The starting design is a helical minibinder of 75 residues, set against a molybdenum-pterin binding domain-containing protein from Campylobacterales. All structures and binding effects described here are computed, and none has been measured.

Target sequence: MNKLEAKVLKIKSKESLNLVSFSFNSKTLSMISLDLNEEIKEQKKVLLSVKPTNITLAKNFEGFLSSSNRLLGKIANIEIGELLSSVTCDVDGTFIEAIITTNSLEQMNLALEEEIILLFKASDLAILEVLND

Starting design: SRRELYLRFIDEALAFYGVDDEDVRRFLEKKLEKIKDPLIALMYTDLFVLRYAEGDEHDQNKFVRRFRRKRRARQ

Modelled complex:
Amino acid sequence: MNKLEAKVLKIKSKESLNLVSFSFNSKTLSMISLDLNEEIKEQKKVLLSVKPTNITLAKNFEGFLSSSNRLLGKIANIEIGELLSSVTCDVDGTFIEAIITTNSLEQMNLALEEEIILLFKASDLAILEVLND
Amino acid sequence: SRRELYLRFIDEALAFYGVDDEDVRRFLEKKLEKIKDPLIALMYTDLFVLRYAEGDEHDQNKFVRRFRRKRRARQ
């Protein structure tokens, strides 16, 4: 489970659905939340989570993507399994793991120190806890 | 009708995620009665059932955590 320290920027709500934005290392992240806890307010520091299996990696991509969350990182570690591989990316000092098929790793020709785009949907981001201090 | 559409959202989400829990169905049926926008109803239903099925406690939705505790207690 990846953990990102962030701060709540804005909350938009309709009919028990909340669209929440966060500041993470000078970037904006978006989350879709259900029945948001009342303690979650603008400027609250929070620990966000995203599953490694919900992260898409992209390189040499031209075009438009609907994934709300985009982070630029550098590949710091690759662990190759038979069916699945783990790719750990350094995003401004925060290490984020993505799990992809080994076939995808090979087809993309991923290597250490490459720049890589990390993508995940607003529905794949969650608040793990509120940080009080 | 909107009611028939929302019941279909619930049936499909429960089937897709393999959730056989009457308490979850009743909660969603009641919750969705107050939702007028079908896209919101679909998103709410799908995310609720997904997070319930995953058993992940990081979710800030207290109803998801409450139903997970009830299921564990019955087992």

The binder's third helix lays I40, M43, Y44 and L47 across a hydrophobic patch formed by target strand residues L17, I32 and L34. Polar contacts surround it: the binder's K31, Y44 and N61 converge on target D35, its R51 reaches the backbone of target S123, and its E54 pairs with target K51. The loop before this helix meets target E15, and the loop after it meets target I127 and L128. Each step makes swaps in the binder, starting from the best design so far.

## Step 1: I35F, D46Q, L50R

The modelled interface after I35F, D46Q and L50R is far more stable. On helix 3, L50 has no steady partner, whereas arginine forms a salt bridge with target D124 and a hydrogen bond to the backbone of target S123. In the loop, the larger F35 keeps target E15 and adds S16. Position 46 makes no lasting contact either way. The arginine is a likely contributor, though the swaps arrive together, and all three carry forward.

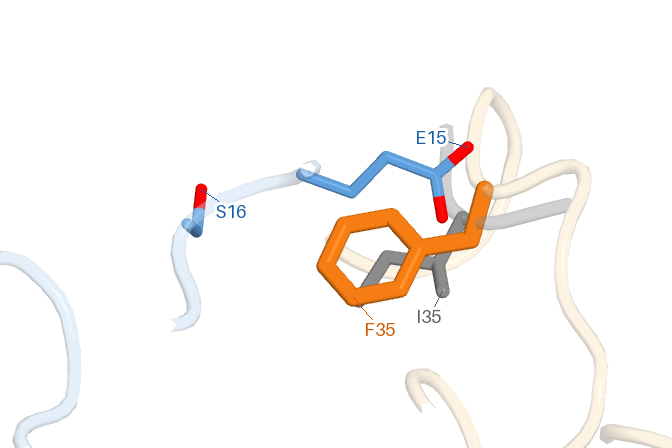
I35F beside target E15 and S16, with the old side chain gray, the new one orange and target residues blue. In every panel, a dashed line is a polar contact in that particular model; a bond that most other predictions lack is treated as absent in the text.

## Step 2: K31M, K36R, R50Y

With K31M, K36R and R50Y, predicted binding appears greatly diminished. On helix 2, uncharged methionine gives up lysine's salt bridge to target D35 and hydrogen bond to target S16. Y50 likewise loses the links to target S123 and D124, while R36 preserves the loop's backbone hydrogen bond to target E15. Removing positive charges that face acidic residues probably explains the loss.

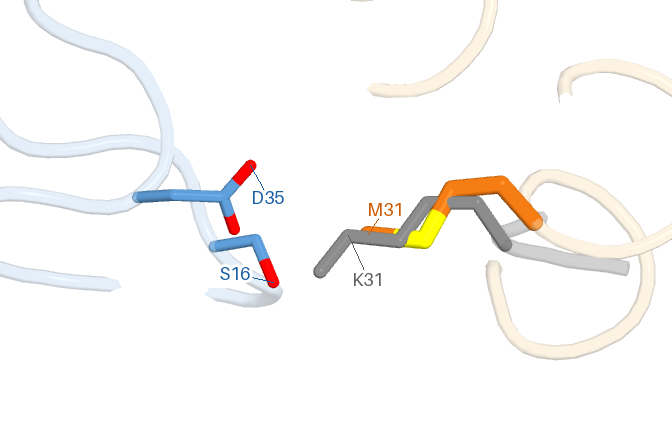
K31M beside target S16 and D35.

## Step 3: K31R, R50Y, D59E

Think of K31R, R50Y and D59E as a large downgrade to predicted binding. R31 retains the salt bridge to target D35 but not the hydrogen bond to S16. Y50 again lets go of target S123 and D124, and loop residue E59 only grazes target N37. The binder's N61 also loses its hydrogen bonds. Keeping the charge at position 31 is not enough to rescue this combination.

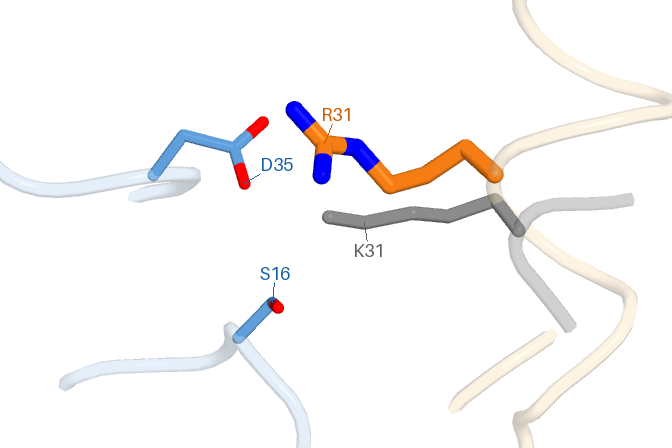
K31R beside target S16 and D35.

## Step 4: F35L, K36F, L47R

After F35L, K36F and L47R, the computed interface is much less stable. L35 loses target S16, and F36 keeps the backbone bond. In helix 3, R47 still lies against target L34 and even adds a hydrogen bond to S123, but the binder's R50 loses its salt bridge and its R51 loses the backbone of target I32. Another arginine may crowd or repel these neighbours.

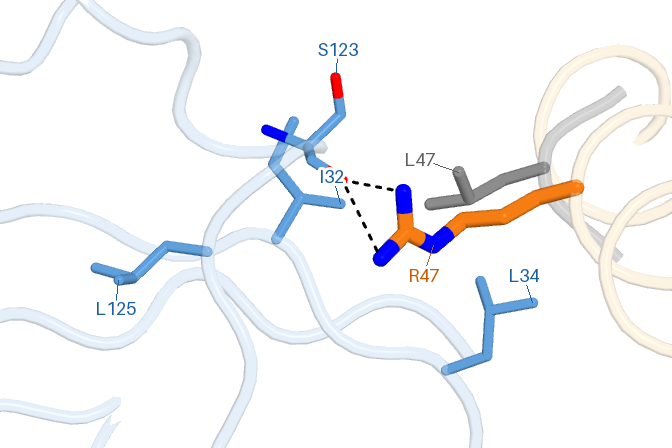
L47R among target I32, L34, S123 and L125.

## Step 5: K36E, Y44R, D56H

In the presence of K36E, Y44R and D56H, predicted binding falls sharply. Beforehand, Y44 rests on target S16, L34 and D35, loop residue D56 pairs with target K51, and K36 holds target E15 through the backbone. The variant cannot be placed reliably, so there are no new contacts to interpret.

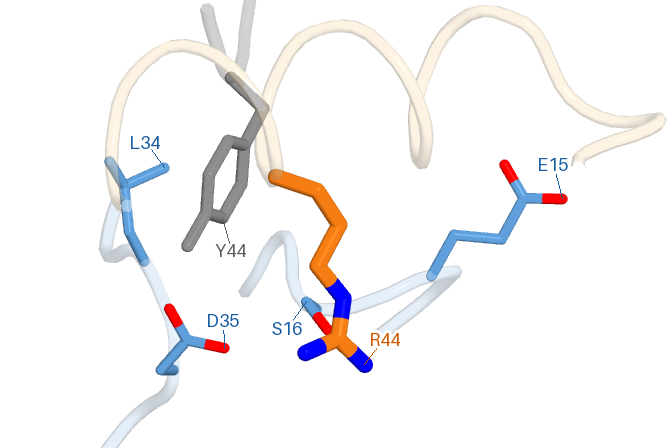
Y44R laid onto the earlier design's pose, near target E15, S16, L34 and D35.

## Step 6: F35L, R50K, F63Q

F35L, R50K and F63Q amount to a downgrade in expected binding. K50 keeps the salt bridge to target D124 but misses the backbone of S123, perhaps because lysine lacks arginine's broad array of hydrogen bond donors. L35 loses target S16, and Q63 on helix 4 scarcely reaches target D35, where phenylalanine rests. Any of these could contribute.

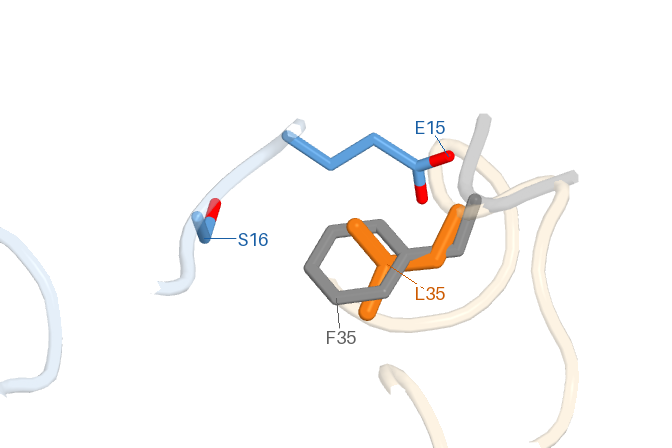
F35L beside target E15 and S16.

## Step 7: D59E

The interface after D59E alone is predicted to be far less stable. D59 only brushes the target, while the longer glutamate hydrogen bonds to target N37 and pairs backbones with I127. Elsewhere, the binder's F35, R51 and N61 lose contacts with target S16, I32 and L34, respectively. The loop's new grip may come at the expense of the central interface.

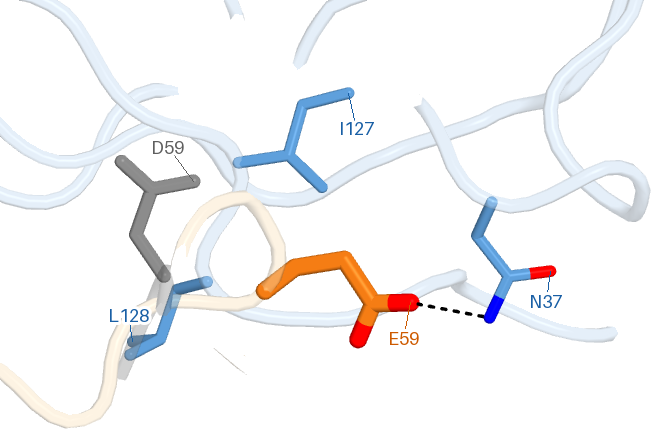
D59E near target N37, I127 and L128, with the old binder laid onto the new pose.

## Step 8: F35I, D59E, F63D

With F35I, D59E and F63D, modelled binding appears essentially unaffected, and the swaps are not kept. I35 loses target S16, D63 puts a negative charge near target D35, and the binder's R51 loses its hydrogen bonds. E59 has no steady partner this time. The contacts do not explain why these changes cost so little.

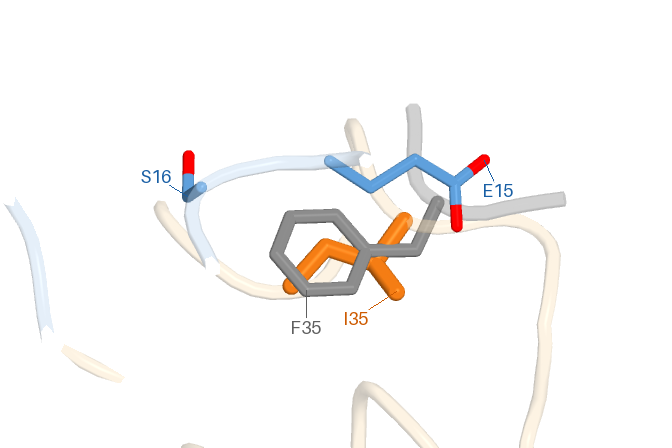
F35I beside target E15 and S16.

## Step 9: R51I

Think of R51I as a downgrade to predicted binding. From helix 3, arginine donates hydrogen bonds to the backbone of target I32 and S123. Isoleucine is short and nonpolar, offers neither bond, and hardly reaches target L34. This lone swap suggests that the position benefits from a long hydrogen bond donor.

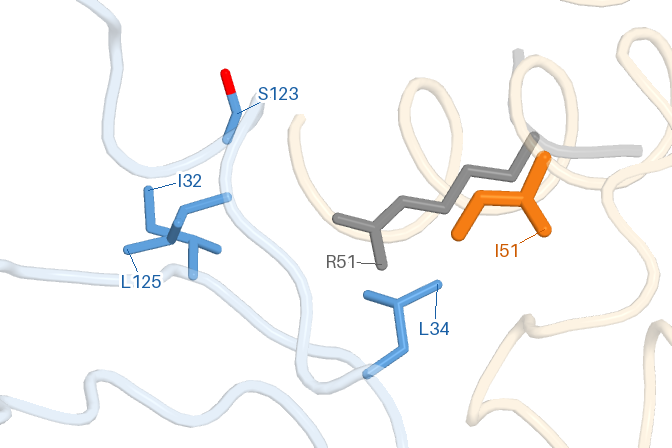
R51I among target I32, L34, S123 and L125.

## Step 10: K36E, I40L, E54Q

The modelled interface after K36E, I40L and E54Q is much less stable. E36 keeps its backbone bond but sets a negative charge beside target E15. On helix 3, L40 trades target L17 for E15, and neutral Q54 forfeits the salt bridge to target K51. Poorer charge matching is a plausible cause, although altered packing may share the blame.

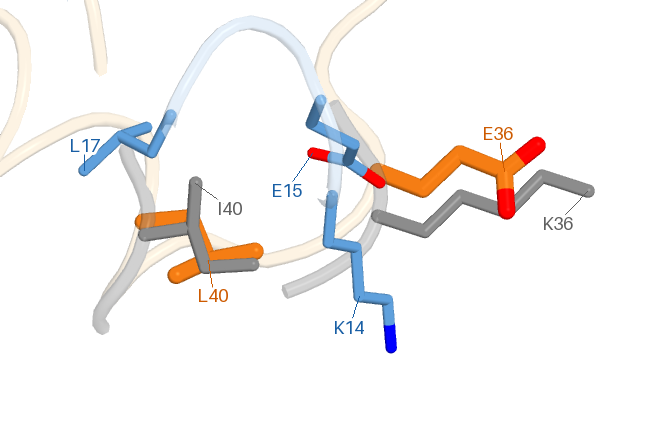
I40L and K36E near target K14, E15 and L17.

## Step 11: F67L

In the presence of F67L, predicted binding appears enhanced. Neither side chain at this helix 4 position steadily touches the target, and the binder's F35 and I40 actually lose target S16 and L17, respectively. The contacts leave the gain unexplained, though an effect on the binder's own packing is possible. L67 joins the best design so far.

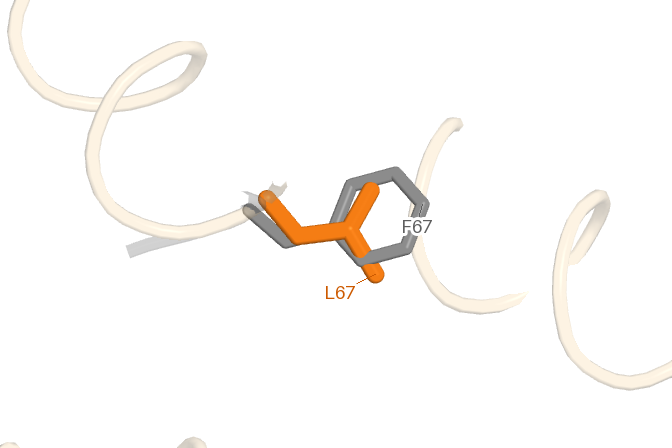
F67L, with no target residue close enough to be drawn.

## Step 12: K36T, H58N, D59E

Count K36T, H58N and D59E as an upgrade to computed binding. T36 keeps the backbone bond to target E15 and adds another hydrogen bond to it, as suits a hydroxyl beside a carboxylate. N58 rests on target L128 as histidine does, E59 has no steady contact, and the binder's I40 regains target L17. Threonine is an appealing explanation, but it is not tested alone. All three carry forward, including the D59E that fares badly by itself in step 7.

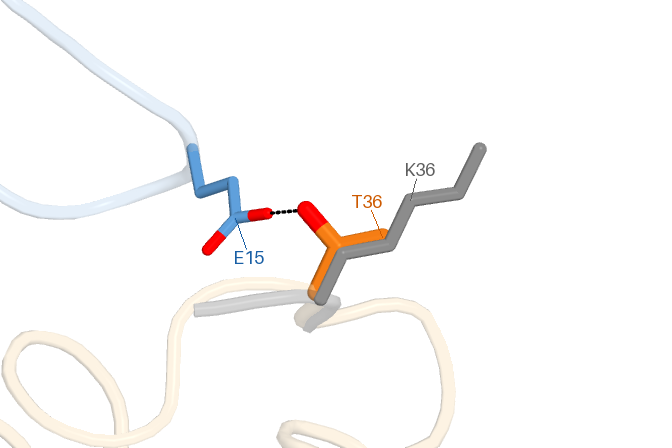
K36T beside target E15.

## Step 13: F35I, D56H, Q60S

After F35I, D56H and Q60S, the interface is expected to be far less stable. Loop residue Q60 lies against target L128 and hydrogen bonds to its backbone, whereas the shorter serine merely skims target I127. I35 still touches target E15, and position 56 has little contact to lose. Lost reach at position 60 is the most visible candidate cause.

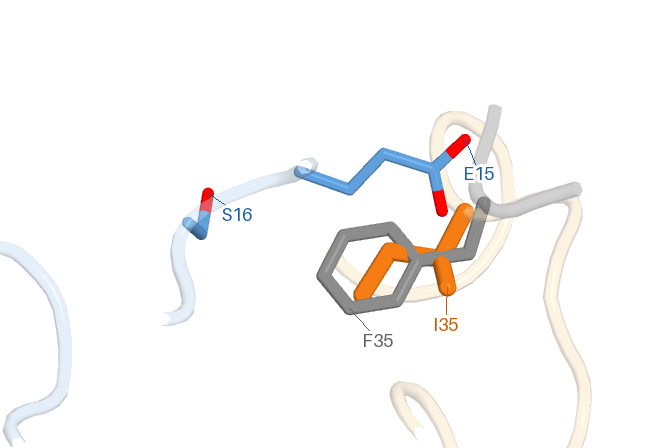
F35I near target E15 and S16.

## Step 14: Y44H

With Y44H, modelled binding appears strongly diminished. Tyrosine spans target S16, L34 and D35 and hydrogen bonds to D35. The smaller histidine keeps target L34 and bonds to S16, but abandons D35. The binder's K31 and R51 also lose hydrogen bonds, suggesting that tyrosine helps seat the residues around it.

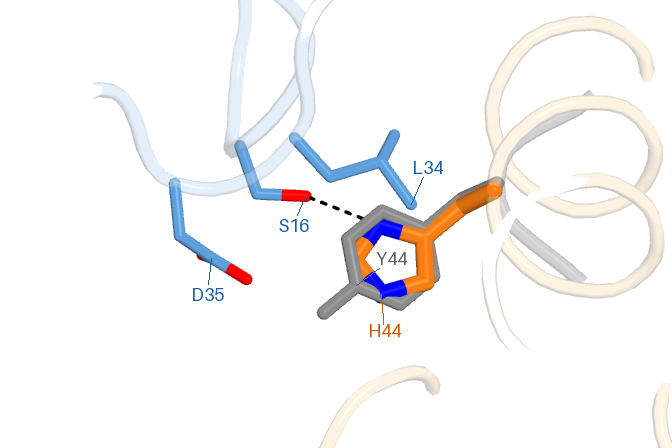
Y44H among target S16, L34 and D35.

## Step 15: K34E, D37N, L47A

Think of K34E, D37N and L47A as a major downgrade to predicted binding. A47 still touches target L34 but falls short of S123, and the binder's R51 loses its bond there too. In the loop, E34 remains marginal and N37 gains a backbone hydrogen bond to target E15. Thinner packing at position 47 may outweigh that gain.

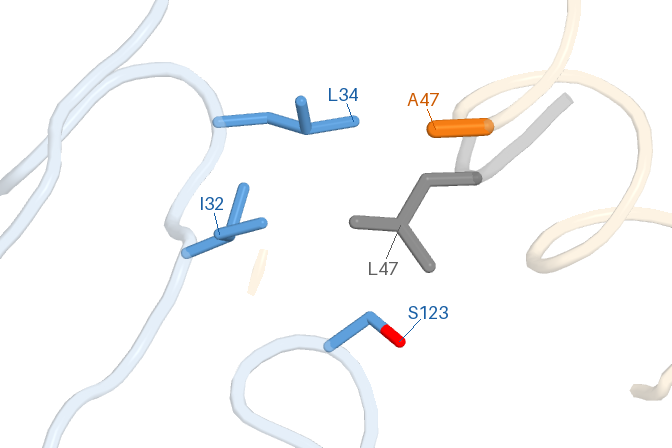
L47A among target I32, L34 and S123.

## Step 16: Y44N

The computed interface after Y44N is far less stable. Asparagine makes only glancing contacts in place of tyrosine's packing and its hydrogen bond to target D35. The binder shifts, and its K31, N58 and N61 lose contacts. As with histidine, a smaller polar side chain seems unable to replace the long aromatic one.

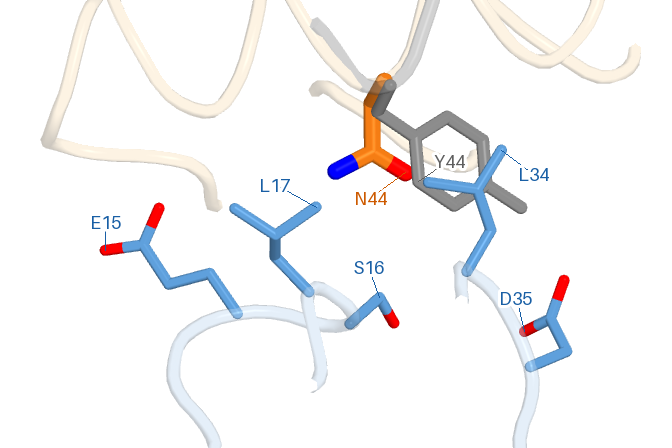
Y44N among target E15, S16, L17, L34 and D35.

## What this target wants

The best design overall comes from step 12. It carries I35F, K36T, D46Q, L50R, H58N, D59E and F67L, and is predicted to bind far better than the start.

Final design: SRRELYLRFIDEALAFYGVDDEDVRRFLEKKLEKFTDPLIALMYTQLFVRRYAEGDENEQNKFVRRLRRKRRARQ

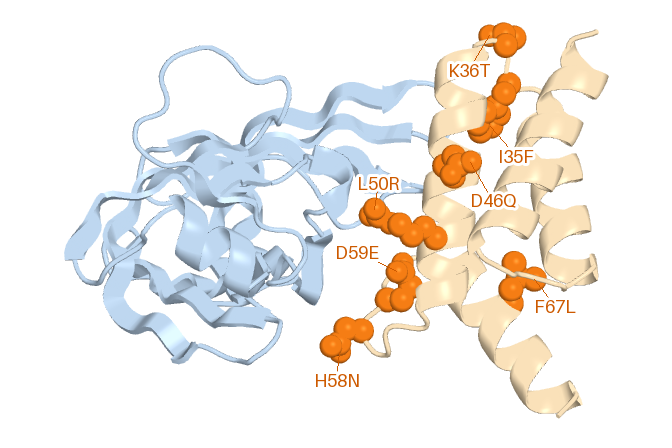
The final complex, with the target pale blue, the binder pale orange and side chains that differ from the start as orange spheres.

The predictions favor a hydrophobic face on helix 3, with the binder's I40, M43, Y44, L47 and F48 covering target L17, I32 and L34. Single swaps give the clearest support to tyrosine at 44, which both packs and bonds to target D35, and to arginine at 51, which reaches the target backbone. Leucine is also preferred to phenylalanine at 67, for reasons the contacts do not reveal.

Around that face, grouped swaps suggest matching the target's charges: binder K31 for target D35, binder R50 for target D124, and binder E54 for target K51. In the loops, they point to a hydroxyl at 36 for target E15 and a long polar side chain at 60 for target L128.

The predictions disfavor shrinking Y44, and they disfavor combinations that remove those salt bridges, put an acid at 36, or place alanine or arginine at 47. New contacts that displace established ones tend to fare poorly, and a swap such as D59E must be judged together with the swaps that accompany it.